Reshaping a minibinder against a DUF4124 protein

A phenylalanine sat on a beta strand of the target, a DUF4124 domain-containing protein from Methylococcales, with isoleucine, threonine and lysine side chains nearby. A 65-residue minibinder covered this site with two helices and a loop running into its tail. The structures and effects described here came from a structural model, so they are plausible but unverified predictions.

Target sequence: MKYLALILIMLSSTVMAEEIYFCSDNSANGFKKKQGRYKATAFNPKKFGMKLLDDGHIVINSPSMDSAGLYSCIKPVRFTPQTLSYDISTRWKSCASSNGYLFNFNSNNGRYVFAKGYGYVFSDNDGDSVAIRIGICTIN

Starting binder: SEVQKKIDEALELLKDDDSEEAVDMRKTLRKAKRGELSEEQTDTALSIAKDIAKGKFSFGGDNDN

Computed backbone of the complex, before any changes:
């Protein structure tokens, strides 16, 4: 009896554990340096995993790419000039990696914007790029 | 329905796959079968499930930008 109650409590906690979300780009566009100039470029859409951590931060699973790793997330604050008030978003997060990637994610509909914003600013080599991706993650 | 058939086919493709990707995808597909995912999310799951079955999906994948 006592151990059955403890087991049920543990099982309930396990059901609430984090899971990998499956994400796929619908479109990927940006700028790539070609022949000395940054030109508008379409990129190949990518598929990746995303893990929502208990503290509300995320991990992007992309082990061979610098977009992989921990993204620190906040709920965006929107200022409403008509009422001089601030609203904190309850539906989506604004997330950033330490190396300049942005991942804005809406947990209700699974939609995201995934941006590489550190190119151009920190590099001038041919093949350098900045990109914005939009797509859908499954929500478990 | 046609969507339910596609979900069942994806589950069959992954039934013996014990990779972490496949285990998690079967959970996601069962949610889709119960109607707990949107149409866009279901389509995303079905697309990725096919890639898992072909060995073309890893968590994170390659990024070419």
């Amino acid at each position: 009896m006592k151990y059955l109650a403890l087991i049920l409590i543990m099982l309930s906690s396990t059901v609430m554990a984090e899971e990998i979300y499956f994400c796929s780009d619908n479109s990927a566009n940006g700028f790539k340096k070609k022949q000395g100039r940054y030109k508008a470029t379409a990129f190949n859409p990518k598929k990746f995993g995303m893990k929502l951590l208990d503290d509300g931060h995320i991990v992007i699973n992309s082990p061979s790419m610098d977009s992989a790793g921990l993204y620190s997330c906040i709920k965006p604050v929107r200022f409403t000039p008509q009422t001089l008030s601030y609203d904190i978003s309850t539906r989506w997060k604004s997330c950033a990696s330490s190396n300049g990637y942005l991942f804005n994610f809406n947990s209700n509909n699974g939609r995201y914007v995934f941006a590489k914003g550190y190119g151009y600013v920190f590099s001038d080599n041919d093949g350098d790029s900045v990109a914005i991706r939009i797509g859908i993650c499954t929500i478990n | 329905s046609e969507v339910q058939k596609k979900i069942d086919e994806a589950l069959e493709l992954l039934k013996d796959d014990d990779s972490e990707e496949a285990v998690d995808m079967r959970k996601t597909l069962r949610k889709a079968k119960r109607g707990e995912l949107s149409e866009e999310q279901t389509d995303t799951a079905l697309s990725i499930a096919k890639d898992i079955a072909k060995g073309k999906f890893s968590f994170g994948g390659d990024n070419d930008n």

At each step, a script made one or two swaps in the incumbent, the best binder so far.

Step 1 was F57A, at a loop residue that rested against the target's Phe22, Lys47 and Phe48. Of the two designs, the incumbent was predicted to be the better binder by far. The variant could not be placed reliably, probably because alanine left the ring's space empty.

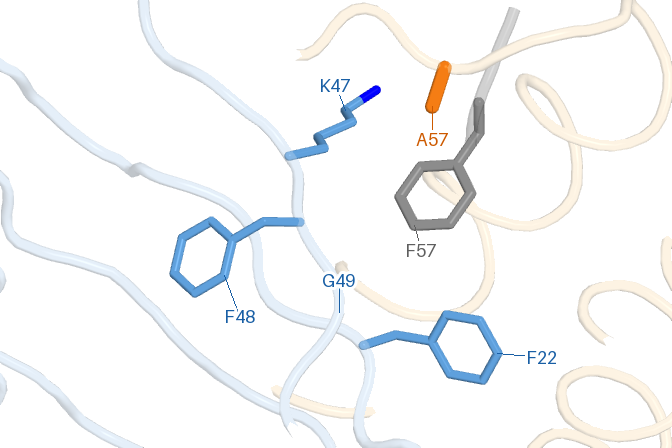
F57A near target Phe22, Lys47 and Phe48, with the old side chain gray, the new one orange and target residues blue. The close-ups each come from a single predicted structure, whose polar contacts are dashed; some don't hold up in repeat predictions, and the text doesn't count them.

Step 2 paired I48D with F59I. Ile48 touched target Phe22, Cys23 and Lys47, while Phe59 touched Ile20, Phe22, Gly49 and Asn61. These swaps left a much weaker predicted binder, with no dependable pose. Burying a charge and losing a ring were both plausible causes.

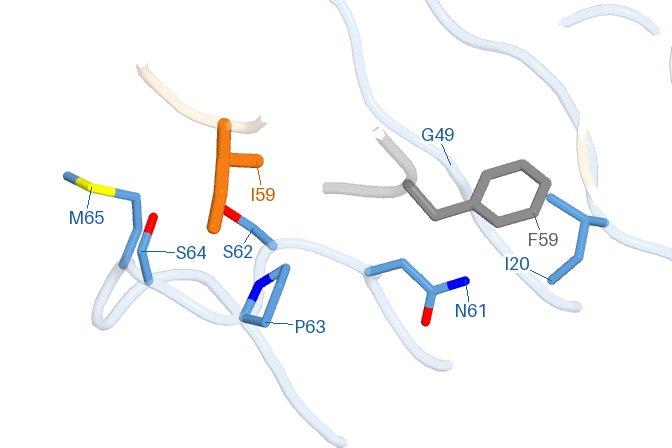
F59I near target Ile20, Gly49 and Asn61.

Step 3 was N65Q, at the tail's tip, which had no lasting target contact. The variant roughly matched the incumbent in predicted binding and was not kept. Glutamine found no steady partner either, which likely explained the tie.

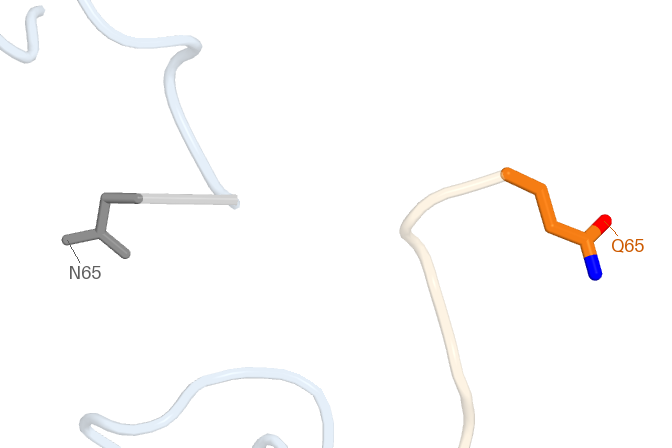
N65Q, with no target residue close enough to draw.

Step 4 combined S47Y and I48E. The binder's Ser47 hydrogen-bonded to target Lys47, and Ile48 lay against Phe22, Cys23 and that same lysine. The computed consequence was greatly weakened binding, without a convincing pose. An acid at position 48 was again a suspect, although the bulky tyrosine could also have interfered.

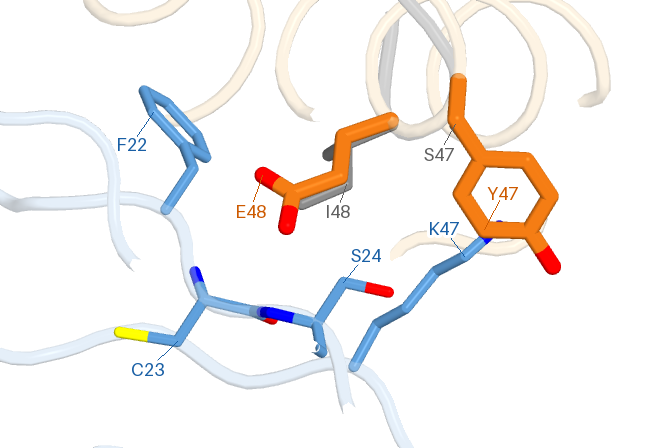
S47Y and I48E near target Phe22, Cys23 and Lys47.

Step 5 tested M25L in the second helix, where methionine leaned on target Phe22. The result was a looser predicted binder than the incumbent, and its placement became uncertain. Leucine is also hydrophobic, so its shorter, branched shape may have been the problem.

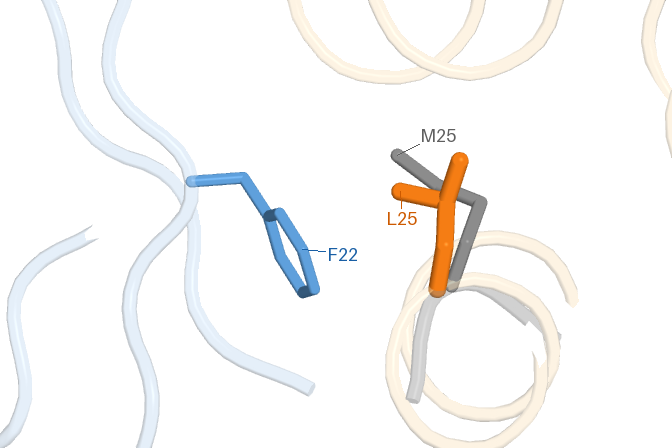
M25L beside target Phe22.

Step 6 was D51Y, replacing an aspartate that lay against target Lys47 and formed a salt bridge with it. In the model, the variant looked like a worse binder. No clear pose emerged, perhaps because tyrosine could not balance the lysine's positive charge.

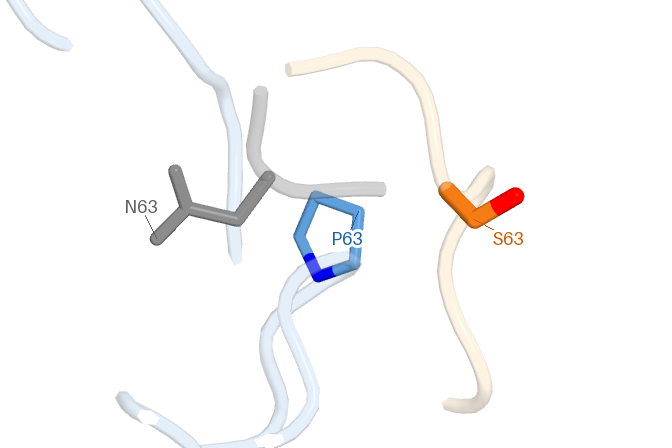
D51Y beside target Lys47.

Step 7 was N63S, at a tail position without a steady partner. Neither variant nor incumbent was clearly the better predicted binder, so the starting design stayed. Serine grazed target Pro63, while binder Asp24 and Thr28 gained hydrogen bonds to target Asn140 and the Ile139 backbone, respectively. These extra contacts apparently added little.

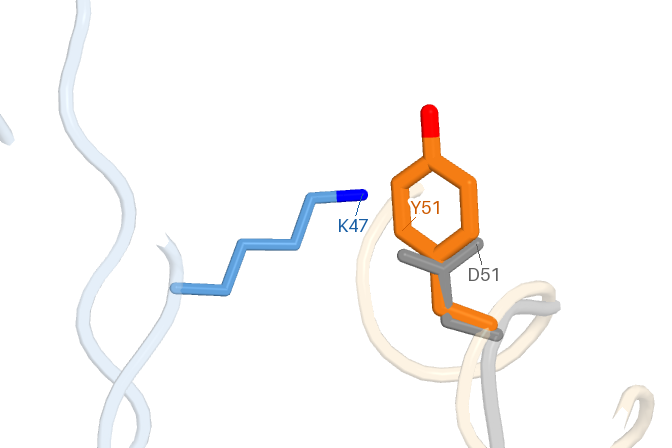
N63S near target Pro63.

Step 8 brought G60N and N63G together. Gly60 only brushed target Asn61, and Asn63 had no steady contact. The swaps left a stronger predicted binder, which became the incumbent. Asn60 still only brushed Asn61 and Gly63 remained free, so the contacts did not explain the gain, and neither swap could be credited alone.

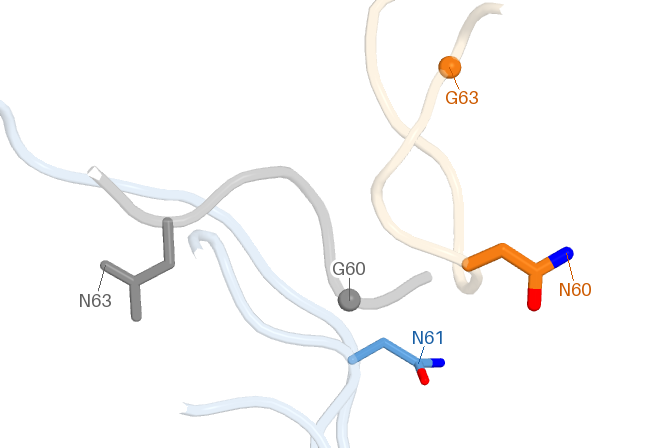
G60N and N63G with target Asn61.

Step 9 was I52V, at a third-helix residue that lightly touched target Phe22. The variant underperformed the incumbent in predicted binding. Valine lost that touch, although binder Ile48 gained one with target Ser24. Isoleucine's extra carbon may have helped complete the packing around the ring.

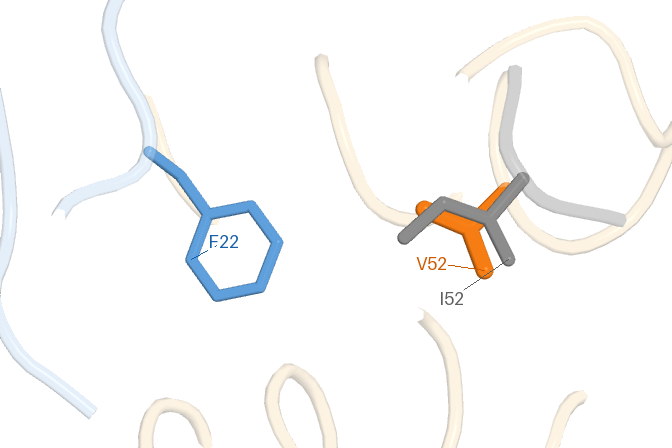
I52V near target Phe22.

Step 10 was Q41M, where glutamine on the third helix rested on target Thr138. The predicted consequence was strengthened binding, and the swap was carried forward. Met41 kept that contact, reached target Asn109 and hydrogen-bonded to Thr138 through its backbone. Its flexible, nonpolar side chain probably seated the helix more snugly.

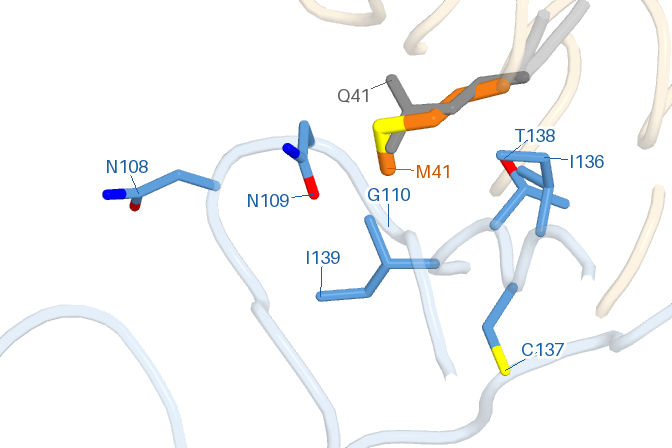
Q41M among target Asn109, Gly110 and Thr138.

Step 11 evaluated M25Y, returning to the methionine against target Phe22. The resulting binder was predicted to be far looser than the incumbent and had no reliable pose. Together with the leucine result, this suggested a space suited to a slender, flexible chain.

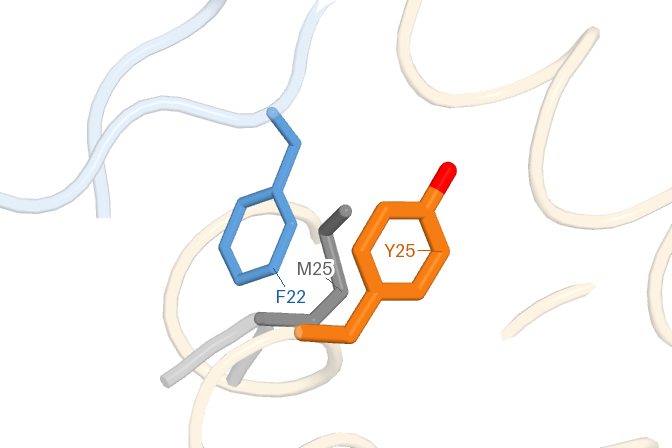
M25Y beside target Phe22.

Step 12 joined M25Q with T44I. Met25 touched target Phe22, and Thr44 sat against target Ile136 and Thr138. The variant looked like a far worse binder in the model, which could not settle its position. Either a polar amide beside the ring or added bulk at position 44 might have been responsible.

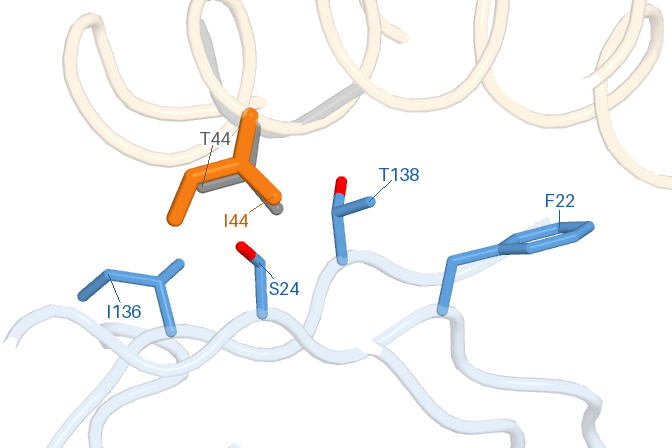
T44I near target Phe22, Ile136 and Thr138.

Step 13 was G63N, restoring the original asparagine where glycine had no steady contact. Of the two designs, the variant was by far the better predicted binder, and it became the incumbent. Asn63 now lay against target Lys47 and hydrogen-bonded to its backbone through both main chain and side chain. Binder Asp62 gained a salt bridge to target Lys46, and Asn65 gained hydrogen bonds to target Ser24 and the Asp25 backbone. Asn63 had made no such contacts in the starting design, so the tail's docking probably depended on Asn60, Met41 or both.

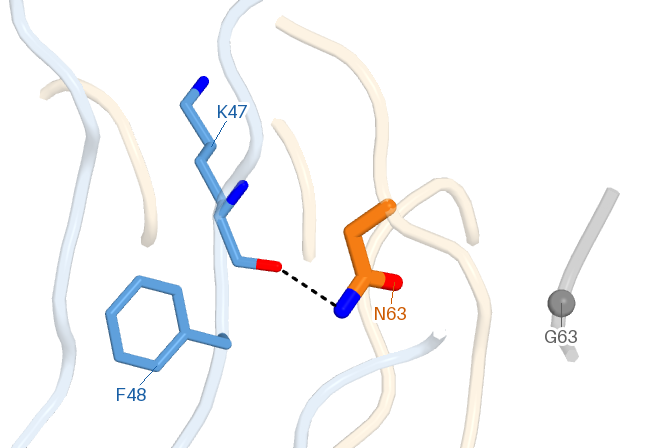
G63N beside target Lys47 and Phe48.

Step 14 was F57W, at the ring contacting target Phe22, Lys47 and Phe48. Swapping in tryptophan left a weaker predicted binder. It kept those neighbours, but binder Asp64 lost its salt bridge to target Lys46, and Asn65 lost its backbone hydrogen bond to target Pro45. The larger ring may have nudged the tail out of position.

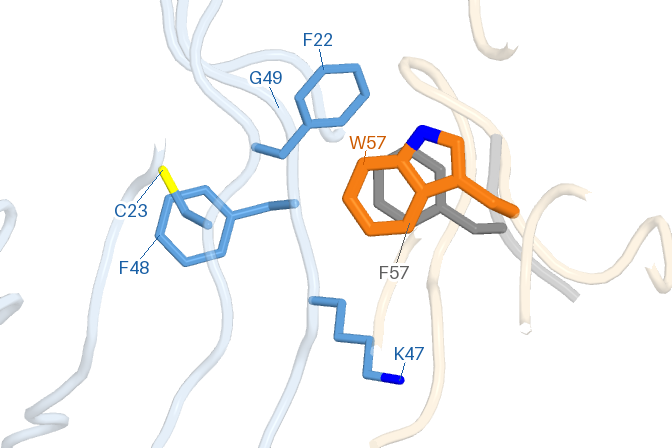
F57W among target Phe22, Lys47 and Phe48.

Step 15 was F59H, where phenylalanine covered target Ile20, Phe22 and Gly49. This variant fell far short of the incumbent in predicted binding. Histidine retained only Phe22 of those partners and added a hydrogen bond from its backbone to target Asn61. Binder Asp62 lost its salt bridge, and Asn65 lost its bonds to target Ser24 and Pro45. A more polar ring likely anchored the loop poorly, loosening the tail.

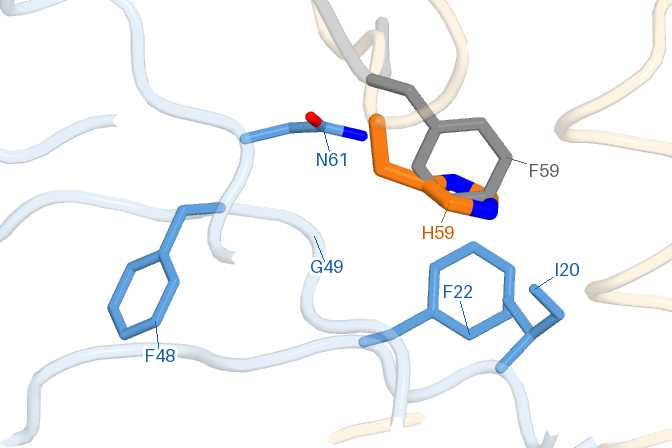
F59H near target Ile20, Phe22, Gly49 and Asn61.

Step 16 was S47T, at the serine hydrogen-bonded to target Lys47. The computed consequence was roughly preserved binding, and the incumbent stayed. Threonine only skimmed the lysine, suggesting that the hydrogen bond had contributed little.

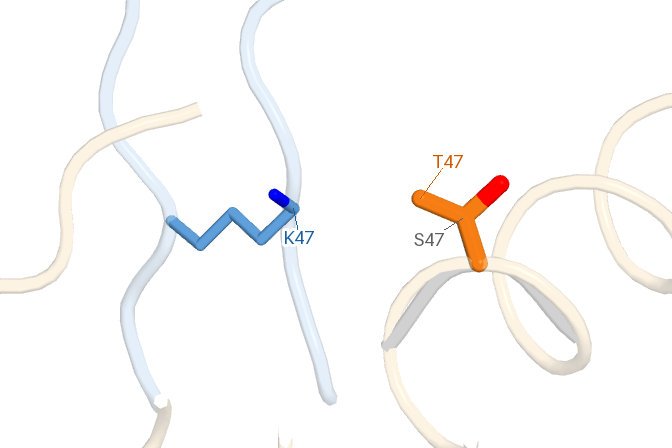
S47T beside target Lys47.

The best design overall came from step 13. It differed from the start only by G60N and Q41M, yet was predicted to bind far better, with a confidently modelled interface.

Final binder: SEVQKKIDEALELLKDDDSEEAVDMRKTLRKAKRGELSEEMTDTALSIAKDIAKGKFSFNGDNDN

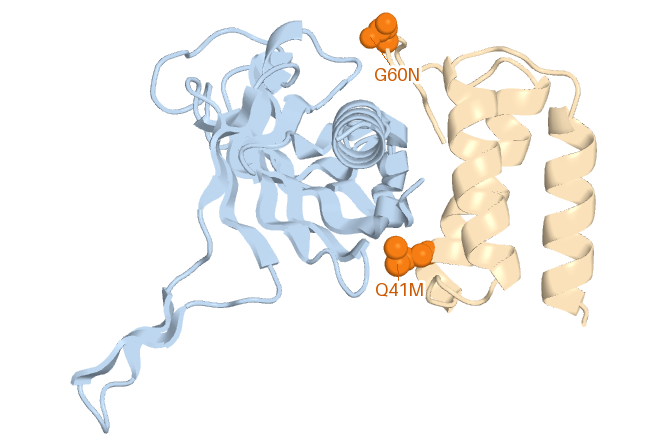
The final complex, with the target pale blue, the binder pale orange and the side chains changed by Q41M and G60N as orange spheres.

The predictions favored a closely fitted hydrophobic cluster around target Phe22, made of the binder's flexible Met25, aliphatic Ile48 and Ile52, and aromatic Phe57 and Phe59. They also preferred methionine to glutamine at binder position 41, against target Asn109 and Thr138.

Around that cluster, the favored design met the target's positive charges with acids: Glu40 with Arg111, Asp51 with Lys47, and Asp62 and Asp64 with Lys46, though only Asp51 was tested directly. With Asn60 and Met41 present, asparagine at binder position 63 was strongly preferred to glycine, pairing the tail with the target's backbone. Binder position 47 accepted serine or threonine. The predictions argued against resizing Phe57, making Phe59 more polar, shortening Ile52, putting a branched or aromatic residue at position 25, or trading Asp51 for tyrosine. Acids at position 48 also looked best avoided, although they were tried only alongside other swaps.